# Designing a minibinder against an anti-sigma factor antagonist

The target is an anti-sigma factor antagonist from *Bailinhaonella thermotolerans*, possibly a single domain of the full protein. Its binding site is mostly helical, with hydrophobic side chains bordered by charged ones.

Target sequence: MDVSVVRRTADSAELRVCGEVDISTAGVLRMRLHREIDGGRRRLVVDFSGVRFCDASGLRVLVATRNRLLRIGGSLRLSGVSDNLRKILRLTGLEGVFPPTPIPVRP

Starting binder, 80 residues: MSRKERIKFLRRKLRAHEKYLEKNPKFKEVLEFFQSNRRDEAYRAAASAVEDILSEEEFDEEDADILDLMILFLEIVEEE

Predicted structure:
Amino acid sequence: MDVSVVRRTADSAELRVCGEVDISTAGVLRMRLHREIDGGRRRLVVDFSGVRFCDASGLRVLVATRNRLLRIGGSLRLSGVSDNLRKILRLTGLEGVFPPTPIPVRP
Amino acid sequence: MSRKERIKFLRRKLRAHEKYLEKNPKFKEVLEFFQSNRRDEAYRAAASAVEDILSEEEFDEEDADILDLMILFLEIVEEE
Repeated sequence: MDVSVVRRTADSAELRVCGEVDISTAGVLRMRLHREIDGGRRRLVVDFSGVRFCDASGLRVLVATRNRLLRIGGSLRLSGVSDNLRKILRLTGLEGVFPPTPIPVRP
Repeated sequence: MSRKERIKFLRRKLRAHEKYLEKNPKFKEVLEFFQSNRRDEAYRAAASAVEDILSEEEFDEEDADILDLMILFLEIVEEE
């Protein structure tokens, strides 16, 4: 699993995740996301277009990161969510938490 | 895997976590409804239990295993 920063400003970042998110990799994902928050970012977008698999460990990282961001007035959004991950979000009641992103506006 | 194989796997794994499930009333309900072929009630209980696990302050390996099993259960019921 790889995590890269696509874009960063003083208060926001977009990260791209590629590969599989499971019990063995979820800790790295958590560290990378929380490192951005520690660095002052309050608005995160995580691009999941390169993610082939995401289990309960991955979902938990996303929820925990979102909850941390909400406590400081920030936000976490997902982009590039596969049909399979969207089904899992729906089944787990998280589709309202991570709604399907409308067409994102990018500079 | 086939639907029958996934159901057999689910039953085996749920038995392996029986003590954990019995300590949590929502998971106990899922087990009881599933064993009684009360699929709609089992589905609602499983969805509620998933929501509870995801909101907990602490999340250990057994919580992760149970969450994955509940997601599998929800998938199986929806495929009907």

One part of the site includes the target's helical A56, L59, R60 and V63, with D55 in the adjoining loop. Another comprises helical K87, I88, R90, L91 and T92, followed by loop residues G93 and L94. The binder meets this surface with helices 3 and 4 and the loop between them.

All structures and effects on binding described here come from computation, with nothing measured in the laboratory. Each trial edits the parent sequence, meaning the best design so far, and is compared with it.

## Trial 1: E78A

E78A, in binder helix 4, is predicted to make the design bind more weakly. The glutamate forms a salt bridge with target R90 and rests against target L91. Alanine has no charge and little reach, which may explain the result, although the variant cannot be placed reliably on the target. The parent sequence stays.

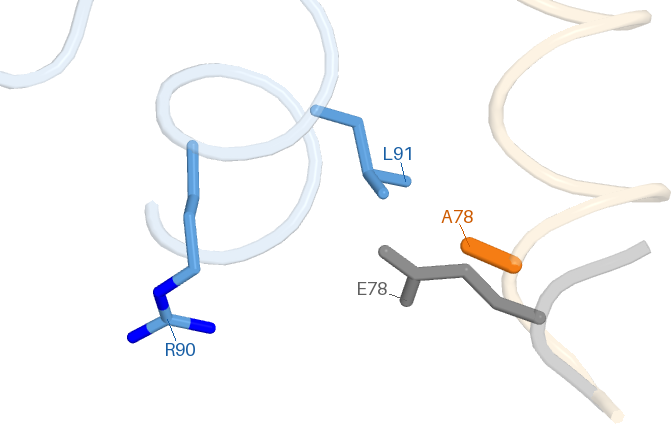
E78A near target R90 and L91, with the old side chain in gray, the new one in orange and target residues in blue. Only one of the repeated predictions is pictured each time, with dashes for its possible hydrogen bonds; only those that persist from model to model count as bonds in the text.

## Trial 2: E57A/E78K

With E57A/E78K, the binder is predicted to bind more weakly, and neither edit is kept. Binder E57, in the loop, hydrogen-bonds to target R60 through its backbone, which alanine could also do. Lysine at 78 replaces the acidic partner of target R90 with a like charge. Repulsion is plausible, but the variant's placement is uncertain and the edits are not separated.

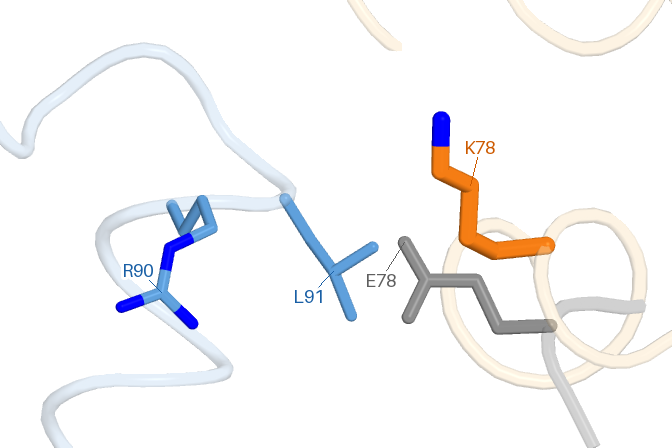
E78K with target R90 and L91.

## Trial 3: D68K

The D68K variant is also predicted to bind more weakly and is dropped. In helix 4, binder D68 hydrogen-bonds to the backbone of target A56 while lying near the like-charged target D55. Lysine offers a complementary charge, but it is longer and cannot accept a hydrogen bond. With no dependable model of the complex, one can only infer that the local fit matters more than charge pairing.

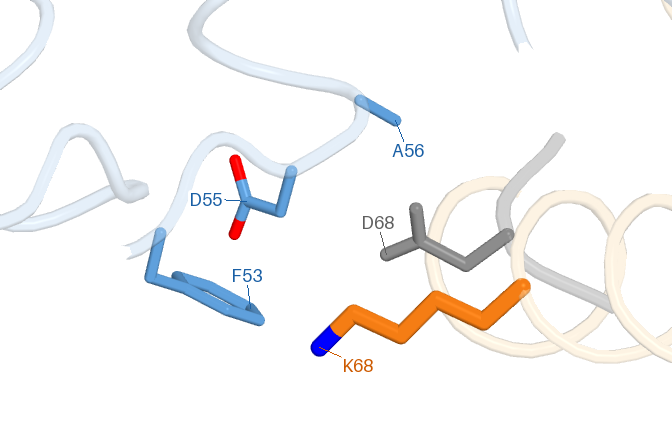
D68K with target F53, D55 and A56.

## Trial 4: V50G/L54V

V50G/L54V shrinks two side chains in helix 3, and the result is predicted to bind more weakly. Binder V50 lies against target T92, and binder L54 against target L94. The edits remove hydrophobic surface, and glycine also tends to destabilize helices. Either edit could be responsible, and the new contacts are unresolved. Both are discarded.

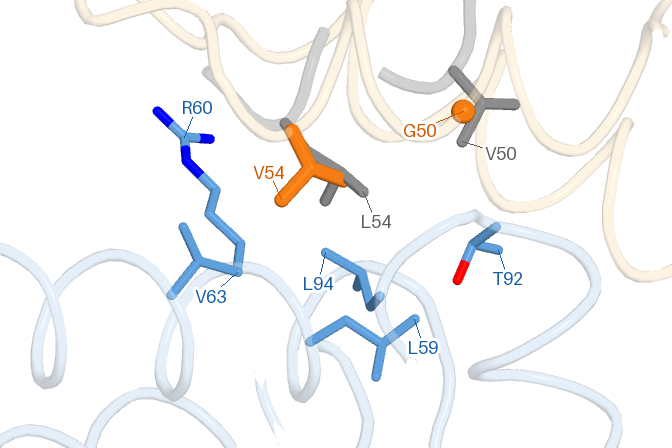
V50G/L54V with target L59, R60, V63, T92 and L94.

## Trial 5: I71V/E75R

The helix 4 pair I71V/E75R is predicted to bind more weakly, leaving the parent sequence unchanged. Binder I71 touches target T92, while binder E75 pairs with target K87 and lies against target L91. Valine shortens the hydrophobic contact and arginine brings positive charge toward a lysine. Both could be costly, but no reliable bound structure emerges to distinguish them.

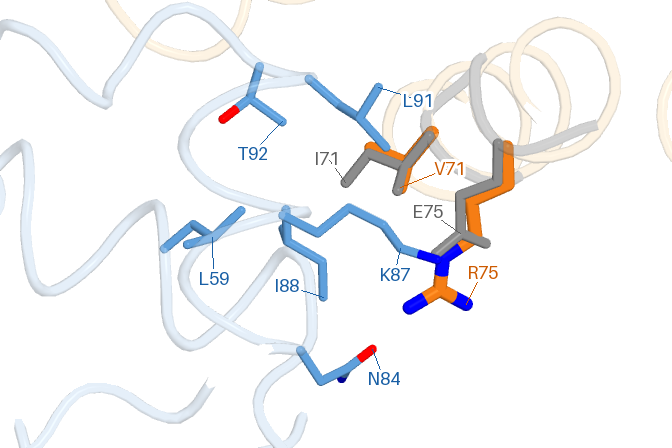
I71V/E75R, overlaid on the earlier design's pose, with target K87, I88, L91 and T92.

## Trial 6: E75W

Carrying E75W alone, the design is predicted to bind more weakly. Tryptophan might cover target L91, but it gives up the salt bridge to target K87 and needs much more room. Its actual position is uncertain. The likely lesson is that hydrophobic bulk is a poor substitute for an acid here, and E75 remains.

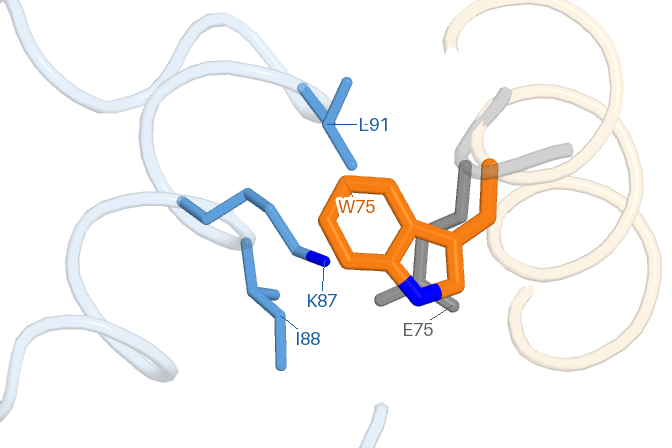
E75W, overlaid on the earlier design's pose, with target K87, I88 and L91.

## Trial 7: A47Q

A47Q, in helix 3, gives a binder that is predicted to bind more tightly. Alanine makes no consistent contact, whereas glutamine reaches the backbone of target L91 and forms a hydrogen bond. Carbonyl groups near the end of a helix often lack partners within it, so an amide probably suits this spot. Q47 enters the parent sequence.

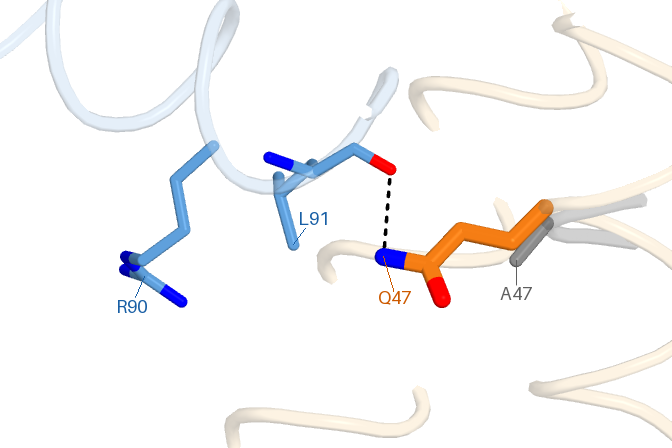
A47Q with target R90 and L91.

## Trial 8: Y43F/E61S

The Y43F/E61S variant is predicted to bind more tightly, and both edits are carried forward. In helix 3, binder Y43 only grazes target L91, while phenylalanine, lacking the hydroxyl, settles against it. In helix 4, serine gives up the contact that binder E61 makes with target I23. Better hydrophobic packing is an attractive explanation, but neither edit is tested alone.

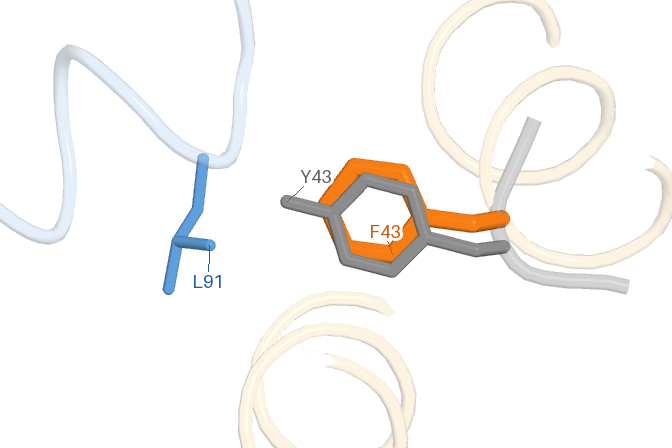
Y43F with target L91.

## Trial 9: V50H

With V50H, the design is predicted to bind far more weakly and is set aside. Valine at this helix 3 position fits against target T92. Histidine is larger and more polar, and the model finds no convincing way to dock the variant. Together with the glycine in trial 4, this suggests a preference for a compact hydrophobic side chain.

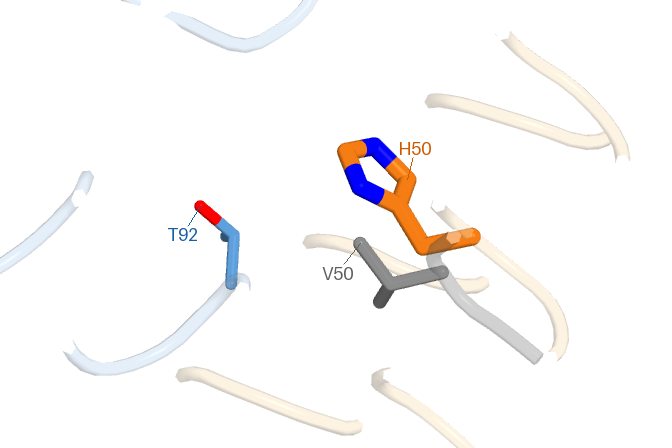
V50H, overlaid on the earlier design's pose, with target T92.

## Trial 10: E56G

The loop edit E56G is predicted to make the binder bind more tightly, and it is adopted. Glycine preserves this position's backbone hydrogen bond to target R60. Elsewhere, binder E57 loses its own bond to R60, and binder D68 stops packing against target A56. The contacts do not explain the gain, though glycine may let the loop turn with less strain.

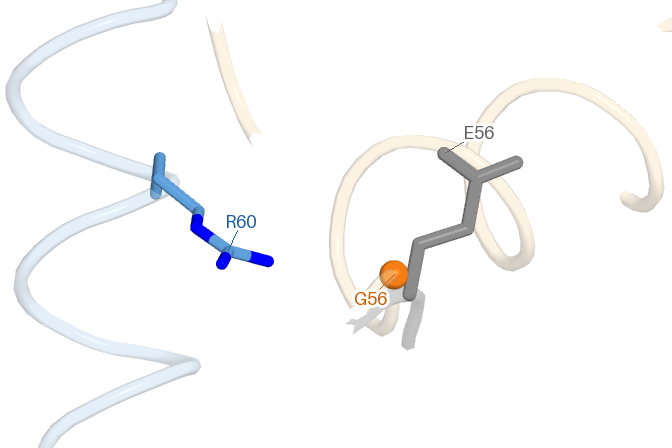
E56G with target R60.

## Trial 11: D68M

The D68M variant is predicted to bind far more weakly, so the aspartate stays. Methionine removes the like charge beside target D55, but it is a poor replacement in the hydrogen bond to the backbone of target A56. As with lysine, the complex is too uncertain to interpret, and a long side chain seems ill suited here.

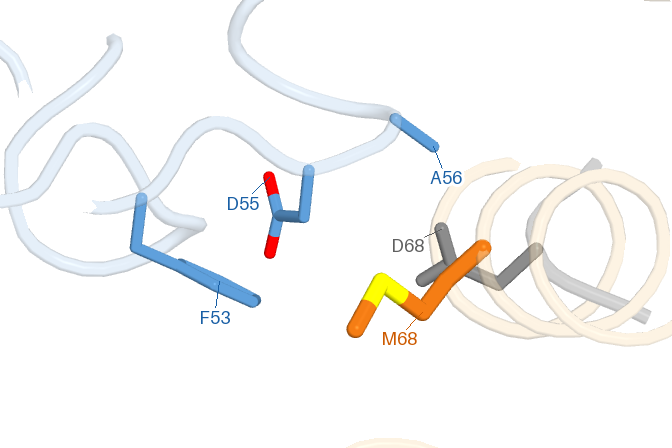
D68M with target F53, D55 and A56.

## Trial 12: D68N

With D68N, the binder is predicted to bind more tightly. Asparagine keeps the hydrogen bond to the backbone of target A56, packs against that residue and carries no charge to repel target D55. Comparison with lysine and methionine suggests that removing the negative charge helps when the short shape and hydrogen bond survive. N68 joins the parent sequence.

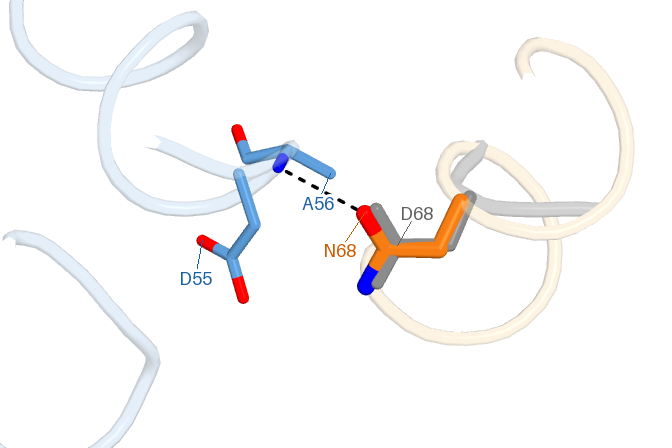
D68N with target D55 and A56.

## Trial 13: I71W

I71W produces a design that is predicted to bind far more weakly, and it is not retained. Binder I71, in helix 4, now nestles against target I88 and T92. A rigid indole ring probably overfills that space, although the variant yields no trustworthy arrangement in which to check for a clash.

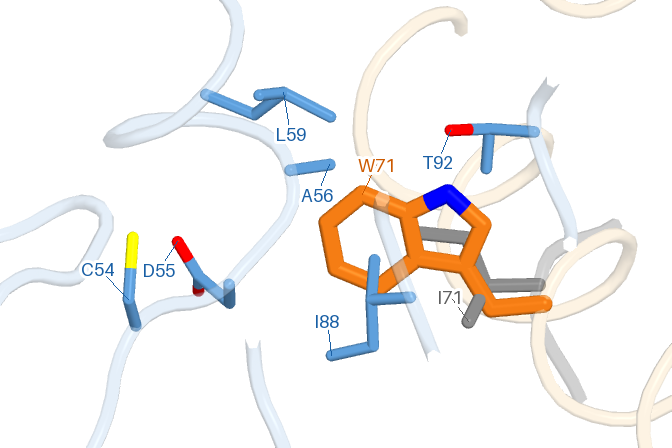
I71W with target A56, L59, I88 and T92.

## Trial 14: I53V

The I53V variant is predicted to bind about as tightly as the parent sequence, which stays. Both side chains at this helix 3 position only brush target R60, so losing a methyl group probably costs little. Binder N68 gains contact with target D55 and binder L54 loses contact with target V63, with no clear net effect.

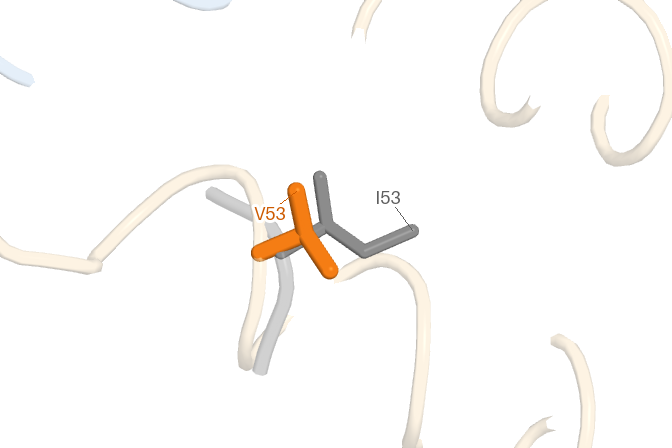
I53V, with no target residue close enough to be drawn.

## Trial 15: E75D

E75D leaves predicted binding essentially unchanged and is not adopted. Aspartate, though shorter, maintains both the salt bridge to target K87 and the packing against target L91. Set beside the arginine and tryptophan variants, this suggests that negative charge matters more than exact length.

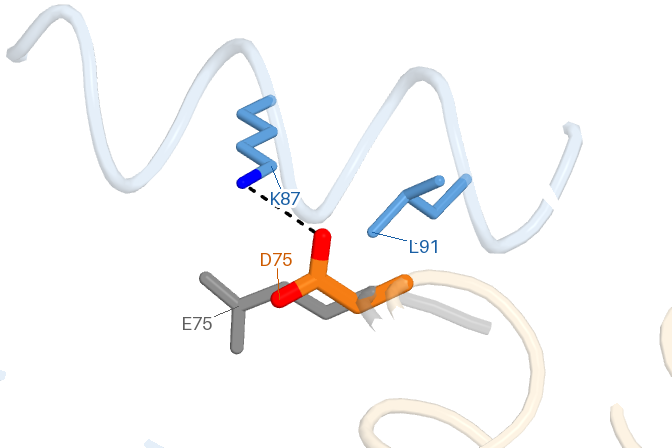
E75D with target K87 and L91.

## Trial 16: E51L/E78S

With E51L/E78S, the design is predicted to bind about as well as before, and the parent sequence stands. Leucine at the previously unengaged position 51 in helix 3 reaches target L94, and binder Q47 gains contact with target T92. Serine at 78 loses the salt bridge to target R90 and scarcely reaches L91. Gains and losses may cancel, so that bridge appears dispensable in this setting.

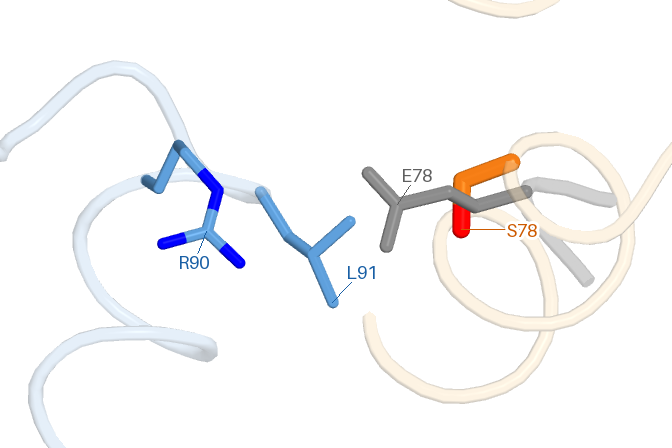
E78S with target R90 and L91.

## Trial 17: L67V/E75D

The helix 4 pair L67V/E75D is predicted to bind more tightly, and both edits are kept. Binder V67 touches target A56 as leucine did, and binder D75 retains its contacts with target K87 and L91. Binder Q47 adds a hydrogen bond to the backbone of target R90 and packs against T92 and G93. Since E75D alone made little difference, the gain points to L67V or the combination, perhaps through a small shift in how the helices sit.

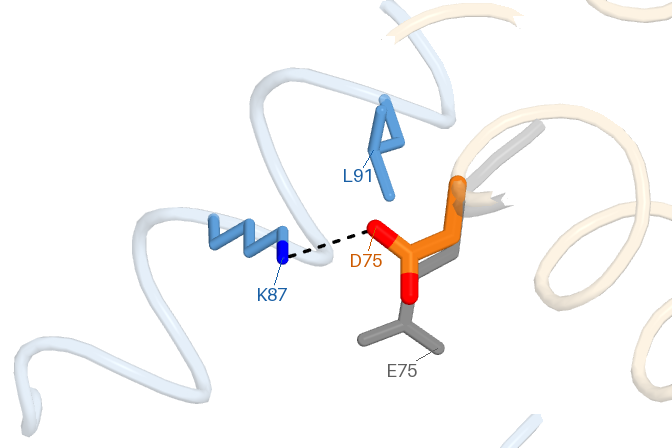
E75D with target K87 and L91.

## The resulting design

The best design comes from trial 17 and carries Y43F/A47Q/E56G/E61S/L67V/D68N/E75D. It is predicted to bind far more tightly than the starting binder, and its interface is modelled with confidence.

Final sequence: MSRKERIKFLRRKLRAHEKYLEKNPKFKEVLEFFQSNRRDEAFRAAQSAVEDILSGEEFDSEDADIVNLMILFLDIVEEE

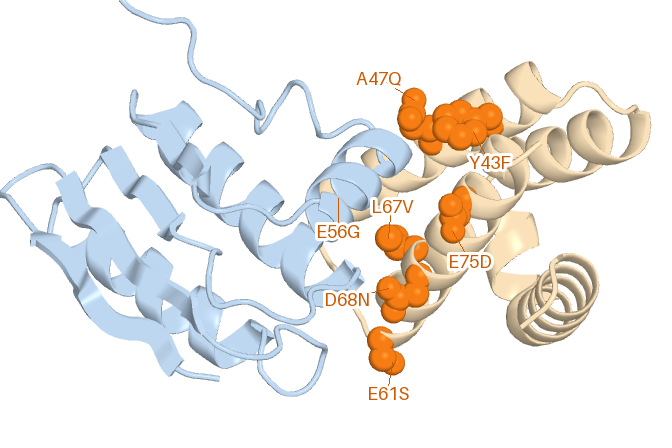
The final complex, with the target in pale blue, the binder in pale orange and side chains that differ from the start as orange spheres.

## What this target wants from a binder

The predictions favor hydrophobic side chains of well-matched size. Binder V50 and I71 meet target T92, with I71 also touching I88, while binder F43 and L74 cover target L91. Binder L54 lies against target L59 and R60, and binder F59 and V67 against target A56.

For polar contacts, they favor neutral amides that reach the target's backbone: binder Q47 at target R90 and L91, and binder N68 at target A56. Glycine suits binder position 56, whose backbone bonds to target R60. Acids are preferred at binder 75, facing target K87, and less strictly at 78, facing target R90.

The predictions argue against bulky rings at binder 50, 71 and 75, and against long side chains or a negative charge at 68. Trimming 50 and 54 together and placing positive charge at 75 or 78 also look unfavorable, although that evidence comes from paired edits.